The target was a hemerythrin-like domain-containing protein from Pseudomonadota, with the sequence: MQEIYPPMKEQEIFSWNDGFKLGYSPMDKTHEEFVEIVNTMLTCSDSKLAQHLDSFVAHAEDHFSQELCWMKETDFPNTACHAEQHDAVMHSVREVREHLRTGGDPEAARRLAAALAEWFPGHADYLDAALAQWMVKKRVGAVPIVLRRNLGFREDKRD

The starting design was a 91-residue minibinder: MSLREYLREKLKNMTRSEQVEFLLEFFDKRFGVGLGERAELRLMLAQMLKMVSSKMSDKQKERYNKSMERMSPPAREVFQIFFNVLKELNS

In silico complex, binder last:
């Protein structure tokens, strides 16, 4: 009775598709990259896992920093909840990266990739979807609102 | 002191991120887990925080519950205690 989880199950297909699109292009682009790197970590040879994990860490640091900036600049109400999820991901990826750097078993990175593949849809379906909708509404200073004012000014100003 | 009471006393003055790490280390010490399992458990605990804060849709809760069903019964029982304590502290 010491087994916590059964052996890592056969991974369902994890690849980018339109079902992941949330409607905010900068986020959809970085989410596509997230999915691609995770899939590579699931499918690459053991000898390539450390390289691809390094790529994932770099991507995740940039991606999560960008989302944090969006949330802070617009006073998004669920910023803390997002940050907690992102912190958990970053703790795990850094822990596994250090493990591989010291000659550890690459299976840890394979399990990490499987865990990320399980985690991402649930994270995206609620927290990132809410942020994407919020950003479309705000569009870095409410572009629709600015556009309406500028339509009046554009008729005069562009000249 | 029951496990529930013990955990409540330990967690009540921690941030949410500190709670995740404490519960992970408690779980690891009790069951002994590999590093890849630690990653999966950490993400599960972070999702538990989302659920106690009512930041999950019904679809997401169902997905979380399916993940709980994959756990061995002893581990699942401990995770249920974690959830109950975190829910009380979030009230």
């Amino acid at each position: 009775m010491q087994e916590i989880y059964p052996p890592m199950k056969e991974q369902e297909i994890f690849s980018w598709n339109d079902g992941f699109k949330l409607g905010y292009s900068p986020m959809d682009k970085t989410h596509e990259e997230f999915v691609e790197i995770v899939n590579t970590m699931l499918t690459c040879s053991d000898s390539k896992l450390a390289q691809h994990l390094d790529s994932f860490v770099a991507h995740a640091e940039d991606h999560f920093s960008q989302e944090l900036c969006w949330m802070k600049e617009t006073d998004f109400p669920n910023t803390a909840c997002h940050a907690e999820q992102h912190d958990a991901v970053m703790h795990s990826v850094r822990e596994v990266r250090e493990h591989l750097r010291t000659g550890g078993d690459p299976e840890a990175a394979r399990r990490l990739a499987a865990a990320l593949a399980e985690w991402f849809p649930g994270h995206a379906d609620y927290l990132d979807a809410a942020l994407a909708q919020w950003m479309v509404k705000k569009r870095v200073g409410a572009v629709p609102i600015v556009l309406r004012r500028n339509l009046g000014f554009r008729e005069d100003k562009r000249d | 002191m029951s496990l529930r009471e013990y955990l409540r006393e330990k967690l009540k003055n921690m941030t949410r991120s500190e709670q995740v790490e404490f519960l992970l280390e408690f779980f690891d010490k009790r069951f002994g887990v590999g590093l890849g399992e630690r990653a999966e458990l950490r993400l599960m605990l972070a999702q538990m925080l989302k659920m106690v804060s009512s930041k999950m849709s019904d679809k997401q809760k169902e997905r979380y519950n399916k993940s709980m069903e994959r756990m061995s019964p002893p581990a699942r029982e401990v995770f249920q205690i974690f959830f109950n304590v975190l829910k009380e502290l979030n009230s």

The site was a largely helical face of the target. Its nonpolar side chains included Ala88, Val89, Val96, Leu112, Ala115, Leu116 and Trp119, interspersed with polar ones such as Gln85, Ser92, Glu95 and Arg111, while Ile4 and Tyr5 contributed from a loop. The binder's third helix made much of the contact, flanked by its second and fourth. All structures and effects described here came from computation, not from experiment. Each mutant was built on and compared with the best design so far, called the parent.

The first mutation was p.Lys50Met, in the third helix, where the lysine lay against the target's Cys81, Gln85 and Leu127. Computed binding went up, and this mutant became the parent. Methionine kept the contacts with Gln85 and Leu127, and elsewhere the binder's Arg16 formed a salt bridge with the target's Glu84. A flexible, uncharged chain probably suited the neighborhood of a leucine better than a lysine with no acidic partner.

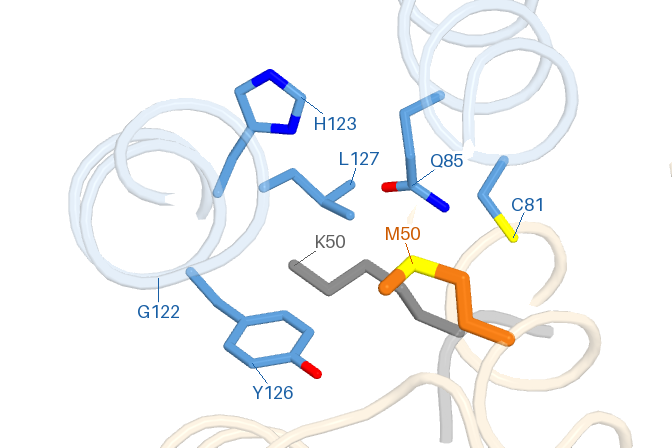
The mutation p.Lys50Met near target Cys81, Gln85 and Leu127, with the old side chain in gray, the new one in orange and target residues in blue. These views use one predicted model apiece and draw its polar contacts as dashes; the text follows the consensus of the predictions, so the two can differ.

In p.Glu37Gln, an amide replaced a third-helix glutamate that paired with the target's Arg111 and hydrogen-bonded to the backbone of Ile4, but also sat against the like-charged Glu3. Predicted affinity was about the same, and the parent was retained. Glutamine hydrogen-bonded to Glu3 and rested on Arg111, so relief of a repulsion may have offset the loss of a salt bridge.

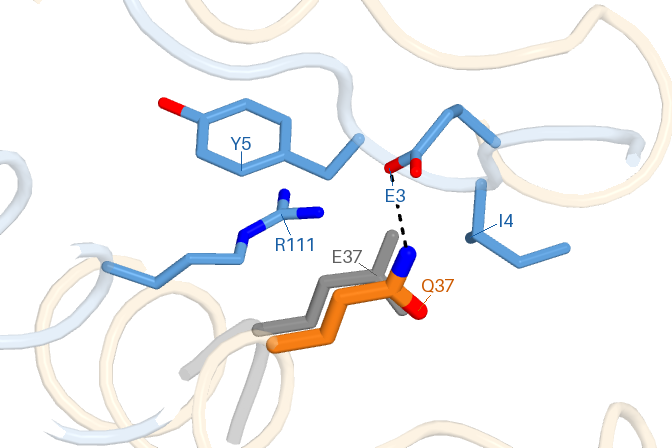
Position 37 in p.Glu37Gln, with target Glu3, Ile4, Tyr5 and Arg111.

The mutant p.Ala39Glu/p.Gln47Met altered two third-helix residues, the alanine touching the target's Leu112 and the glutamine its Trp119. The predicted effect was strongly negative, and the pair was dropped. No reliable binding arrangement emerged, leaving no new contacts to examine. Forcing a larger, charged group against a leucine, with the target's Glu95 nearby, was a plausible cause, although the methionine could not be cleared.

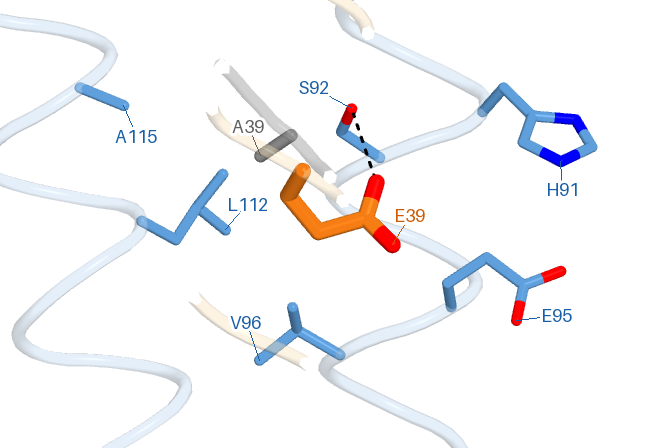
The p.Ala39Glu site, with target Ser92, Glu95, Val96 and Leu112 among its neighbors.

Next came p.Thr15Asn, at a binder loop residue with no persistent target contact. Computed binding held level, and the parent stayed. Asparagine did not engage the target either, as was reasonable for an exchange of small polar residues outside the interface.

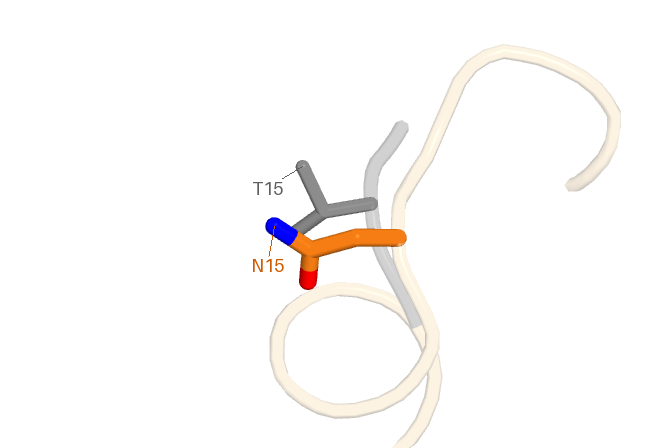
The mutation p.Thr15Asn, with no target residue close enough to be drawn.

Both residues changed in p.Leu35Asp/p.Arg42Ser belonged to the third helix. Leu35 lay across the target's Glu95, Val96, His99 and Ala108, while Arg42 leaned on Ala88 and His91, hydrogen-bonded to Ser92 and formed a salt bridge with Glu95. This mutant was expected to be a much weaker binder and was set aside. The complex could not be modelled with confidence. Together the mutations removed nonpolar surface and a positive partner for Glu95 while bringing a negative charge near it, so either might have done the damage.

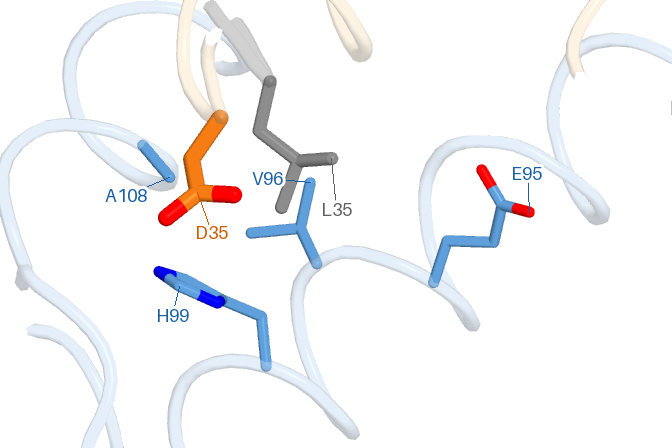
The mutation p.Leu35Asp beside target Glu95, Val96, His99 and Ala108.

In p.Gln47Asn/p.Arg63Ile, the glutamine on the target's Trp119 was shortened, and a fourth-helix arginine touching its Pro121 was replaced. There was no clear predicted gain or loss, and neither mutation was kept. Asn47 hydrogen-bonded to the target's Gln85, Ile63 found no lasting partner, and the binder's Gln60 lost its hydrogen bond to the backbone of target Gly122. The original contacts seemed dispensable, unless the new hydrogen bond compensated for them.

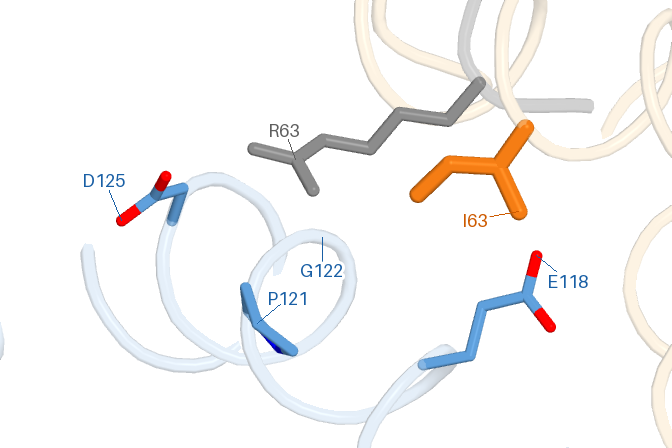
The p.Arg63Ile site, with target Glu118, Pro121, Gly122 and Asp125.

The mutation p.Gly36Met added a long side chain to the third helix, where glycine only grazed the target's Ala108 and Arg111. Computed binding fell sharply, and the glycine was retained. Methionine reached the target's Asp105, Glu107, Ala108 and Arg111, but the binder's Phe27, Phe31 and Val33 all came away from target Ile4, which Arg70 now touched. The added bulk probably disturbed the seating of the binder at a point of close approach, costing more than the new contacts returned.

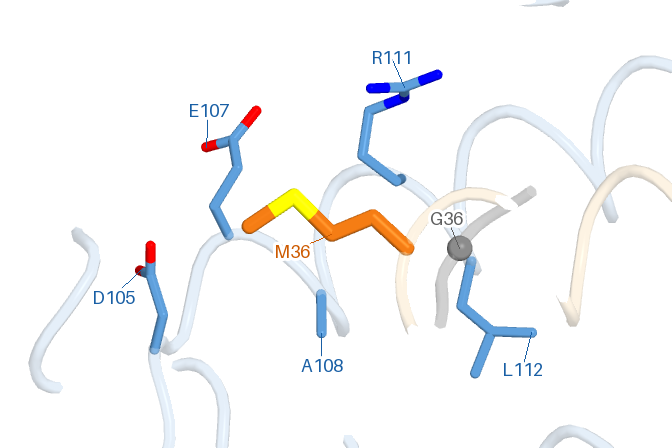
The mutation p.Gly36Met among target Asp105, Glu107, Ala108, Arg111 and Leu112.

In the fourth helix, p.Gln60Leu replaced a residue that rested on the target's Gly122 and Tyr126 and hydrogen-bonded to the Gly122 backbone. The predicted effect was neutral, so the parent stood. Leucine touched both residues without the hydrogen bond, while the binder's Met50 and Lys55 lost contact with target Gln85 and Cys81, respectively. The polar group at position 60 was apparently not essential.

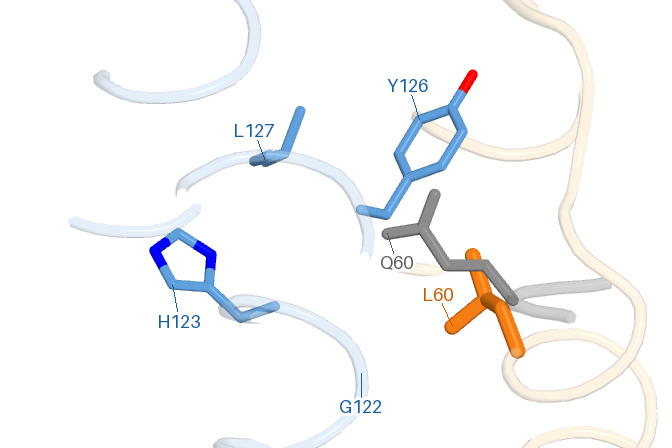
Position 60 in p.Gln60Leu, with target Gly122, His123, Tyr126 and Leu127.

The mutant p.Arg16Gly/p.Met51Ala trimmed two long side chains. Arg16, in the second helix, lay against the target's Glu84 and formed a salt bridge with it, whereas Met51, in the third, had no regular target contact. Predicted affinity was higher, and both mutations passed into the new parent. Gly16 only brushed Glu84, and Ala51 stayed clear of the target. However, the binder's Ser17, Arg42 and Leu49 now packed against target Asp87, Ser92 and Glu84, respectively. Removing bulk may have let the helices settle closer, outweighing an exposed salt bridge, but neither mutation was tested alone.

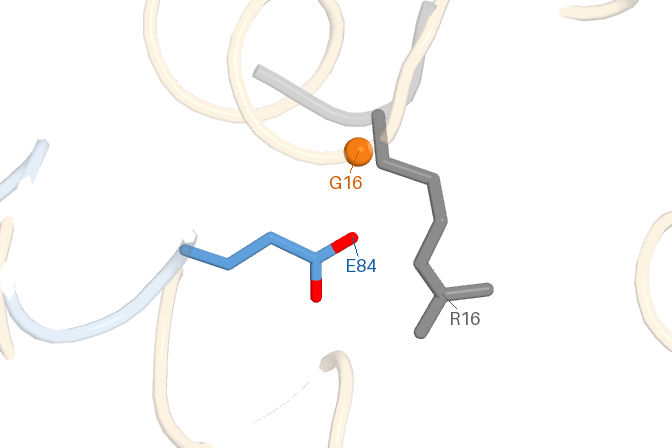
The mutation p.Arg16Gly next to target Glu84.

In p.Leu35Val/p.Glu37Gln, the leucine spanning the target's Glu95, Val96, His99 and Ala108 was shortened, and the glutamate, which in this parent only skimmed Arg111, was neutralized. The result was a predicted gain, and this mutant took over as parent. Valine kept its neighbors apart from Ala108, and glutamine lay on Arg111. The backbones of binder Gly16 and Ala39 gained hydrogen bonds to target Glu84 and Ser92, and Arg38 packed against Glu95, although Gln60 left Tyr126. Since p.Glu37Gln alone had been neutral earlier, valine was the likelier contributor, perhaps by allowing a closer fit while remaining nonpolar.

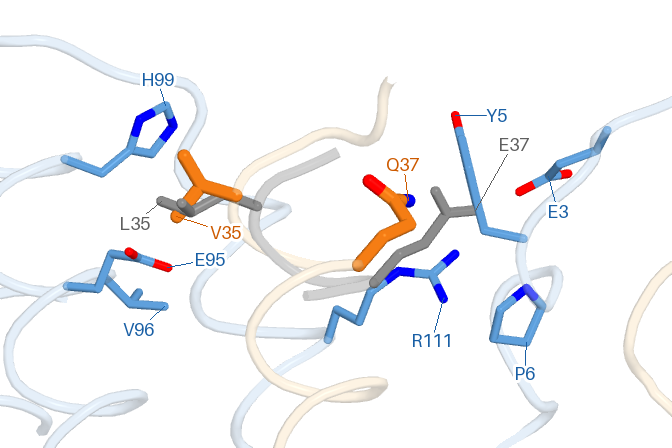
The mutations p.Leu35Val/p.Glu37Gln, with target Glu3, Glu95, Val96, His99 and Arg111 among the residues drawn.

Two loop positions changed in p.Thr15Asn/p.Ser54His. The threonine had no stable target contact, and the serine just reached the target's Tyr126. Predicted affinity hardly moved, and the pair was not adopted. Asn15 grazed the target's Glu84, and His54 made no more of Tyr126 than serine had, suggesting that both were too peripheral to matter.

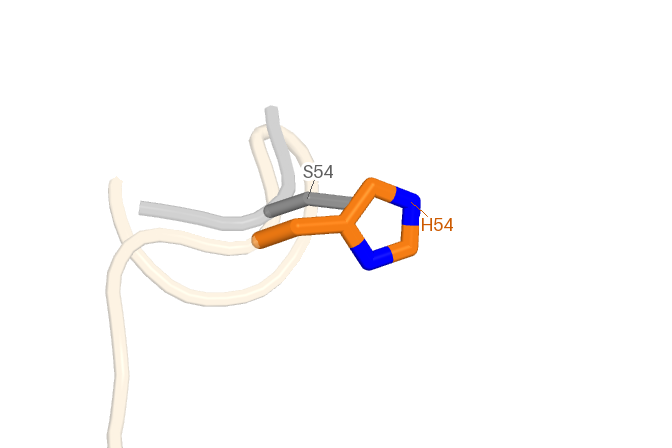
The mutation p.Ser54His, with no target residue near enough to be shown.

The mutation p.Ser53Gln lengthened a third-helix residue that made no sustained contact with the target. The mutant was expected to bind about as well as the parent, which remained in place. Glutamine came only into glancing contact with the target's Cys81, presumably too little to add anything.

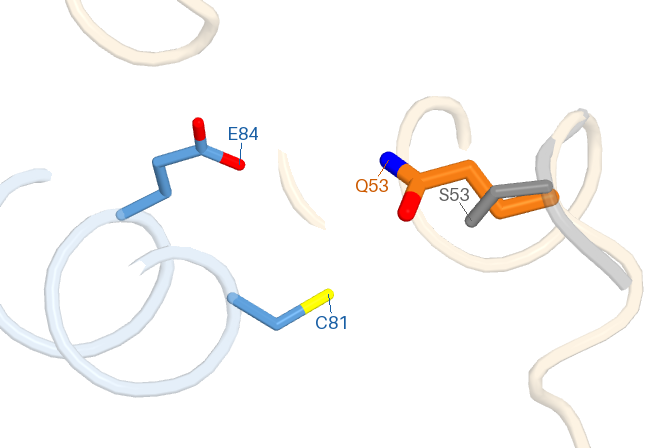
The p.Ser53Gln site, with target Cys81 and Glu84.

On the current parent, p.Thr15Asn was then examined alone, again replacing a loop threonine that lacked a target partner. Computed binding was essentially unchanged, and threonine stayed. The asparagine's faint touch on target Glu84 seemed to contribute nothing, in keeping with the earlier mutants at this position.

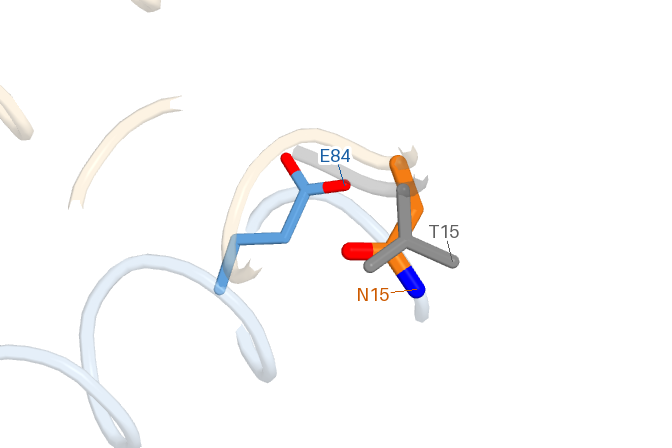
The mutation p.Thr15Asn beside target Glu84.

The mutant p.Val20Ile/p.Gln80Glu changed residues in the second and fifth helices, neither in steady contact with the target. No appreciable predicted effect followed, and the parent was kept. Ile20 just reached the target's Glu84 and Ala88, while Glu80 remained off the interface. The extra carbon and the new charge probably lay too far out to count.

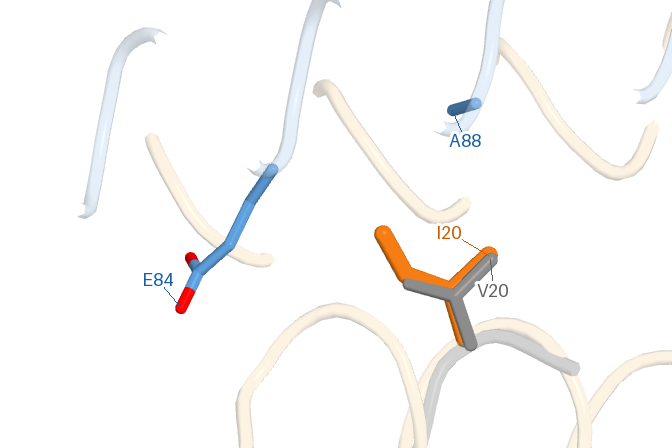
The mutation p.Val20Ile near target Glu84 and Ala88.

In p.Ser17Leu/p.Arg42Ser, the second-helix serine that hydrogen-bonded to the target's Asp87 was replaced, along with the arginine that engaged Ala88, His91, Ser92 and Glu95. There was a large predicted loss, and the mutant was discarded. Leu17 packed on Asp87 and Ala88 without a hydrogen bond, and Ser42 kept only the bond to Ser92. The binder's Ala39, Glu40 and Leu43 also lost interactions with target Ser92, Ala115 and Ala88, respectively. Serine could supply neither the reach nor the charge of arginine, and both mutants carrying it had fared badly. That implicated Arg42, although each had included a second mutation.

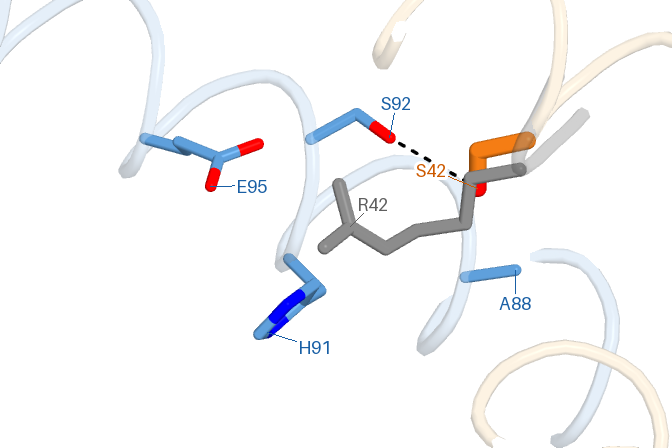
The p.Arg42Ser site, with target Ala88, His91, Ser92 and Glu95.

The mutation p.Gln37Glu restored the original charge where glutamine rested on the target's Arg111. Predicted affinity stayed comparable, and glutamine was retained. Glutamate lay on Arg111 without forming a salt bridge, and the binder's Arg70 picked up a contact with target Pro6. With position 37 again indifferent to this exchange, the earlier predicted gain from p.Leu35Val/p.Glu37Gln was best attributed to valine.

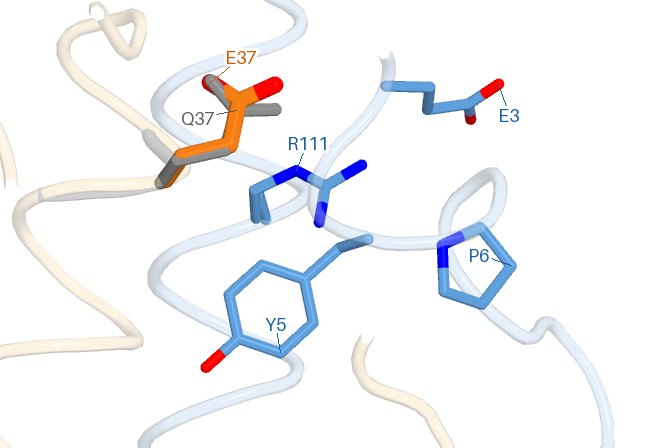
The mutation p.Gln37Glu, with target Glu3, Tyr5, Pro6 and Arg111.

The best design overall was therefore p.Arg16Gly/p.Leu35Val/p.Glu37Gln/p.Lys50Met/p.Met51Ala. It had a confidently modelled interface and was expected to be a much stronger binder than the starting design. Its sequence was: MSLREYLREKLKNMTGSEQVEFLLEFFDKRFGVGVGQRAELRLMLAQMLMAVSSKMSDKQKERYNKSMERMSPPAREVFQIFFNVLKELNS

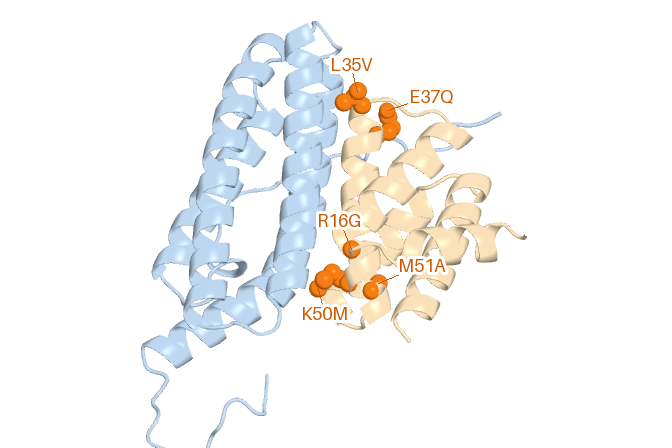
The final complex, with the target in pale blue, the binder in pale orange and the side chains that differ from the start as orange spheres.

For this target, the predictions favored a closely seated third helix. They supported a compact nonpolar residue at binder position 35, against target Val96 and His99, and an uncharged methionine at 50, against Gln85 and Leu127. Small residues at 36 and 39 appeared to leave room for that approach. Arg42 seemed to need its length and charge to span the target from Ala88 to Glu95, which also paired with the binder's Arg38. Other binder contacts persisted but were never varied alone: Leu43 in the nonpolar patch around target Val89, Leu116 and Trp119, Glu40 with Arg111, and Ser17 with Asp87. Trimming positions 16 and 51 was favored as a pair, position 37 accepted either glutamate or glutamine, and peripheral changes made little difference.

The predictions argued against bulk at position 36 and, less certainly because the mutations came in pairs, against acidic residues at 35 or 39 and against shortening Arg42. On the whole they favored a snug fit along the central helix over added contacts at its margins.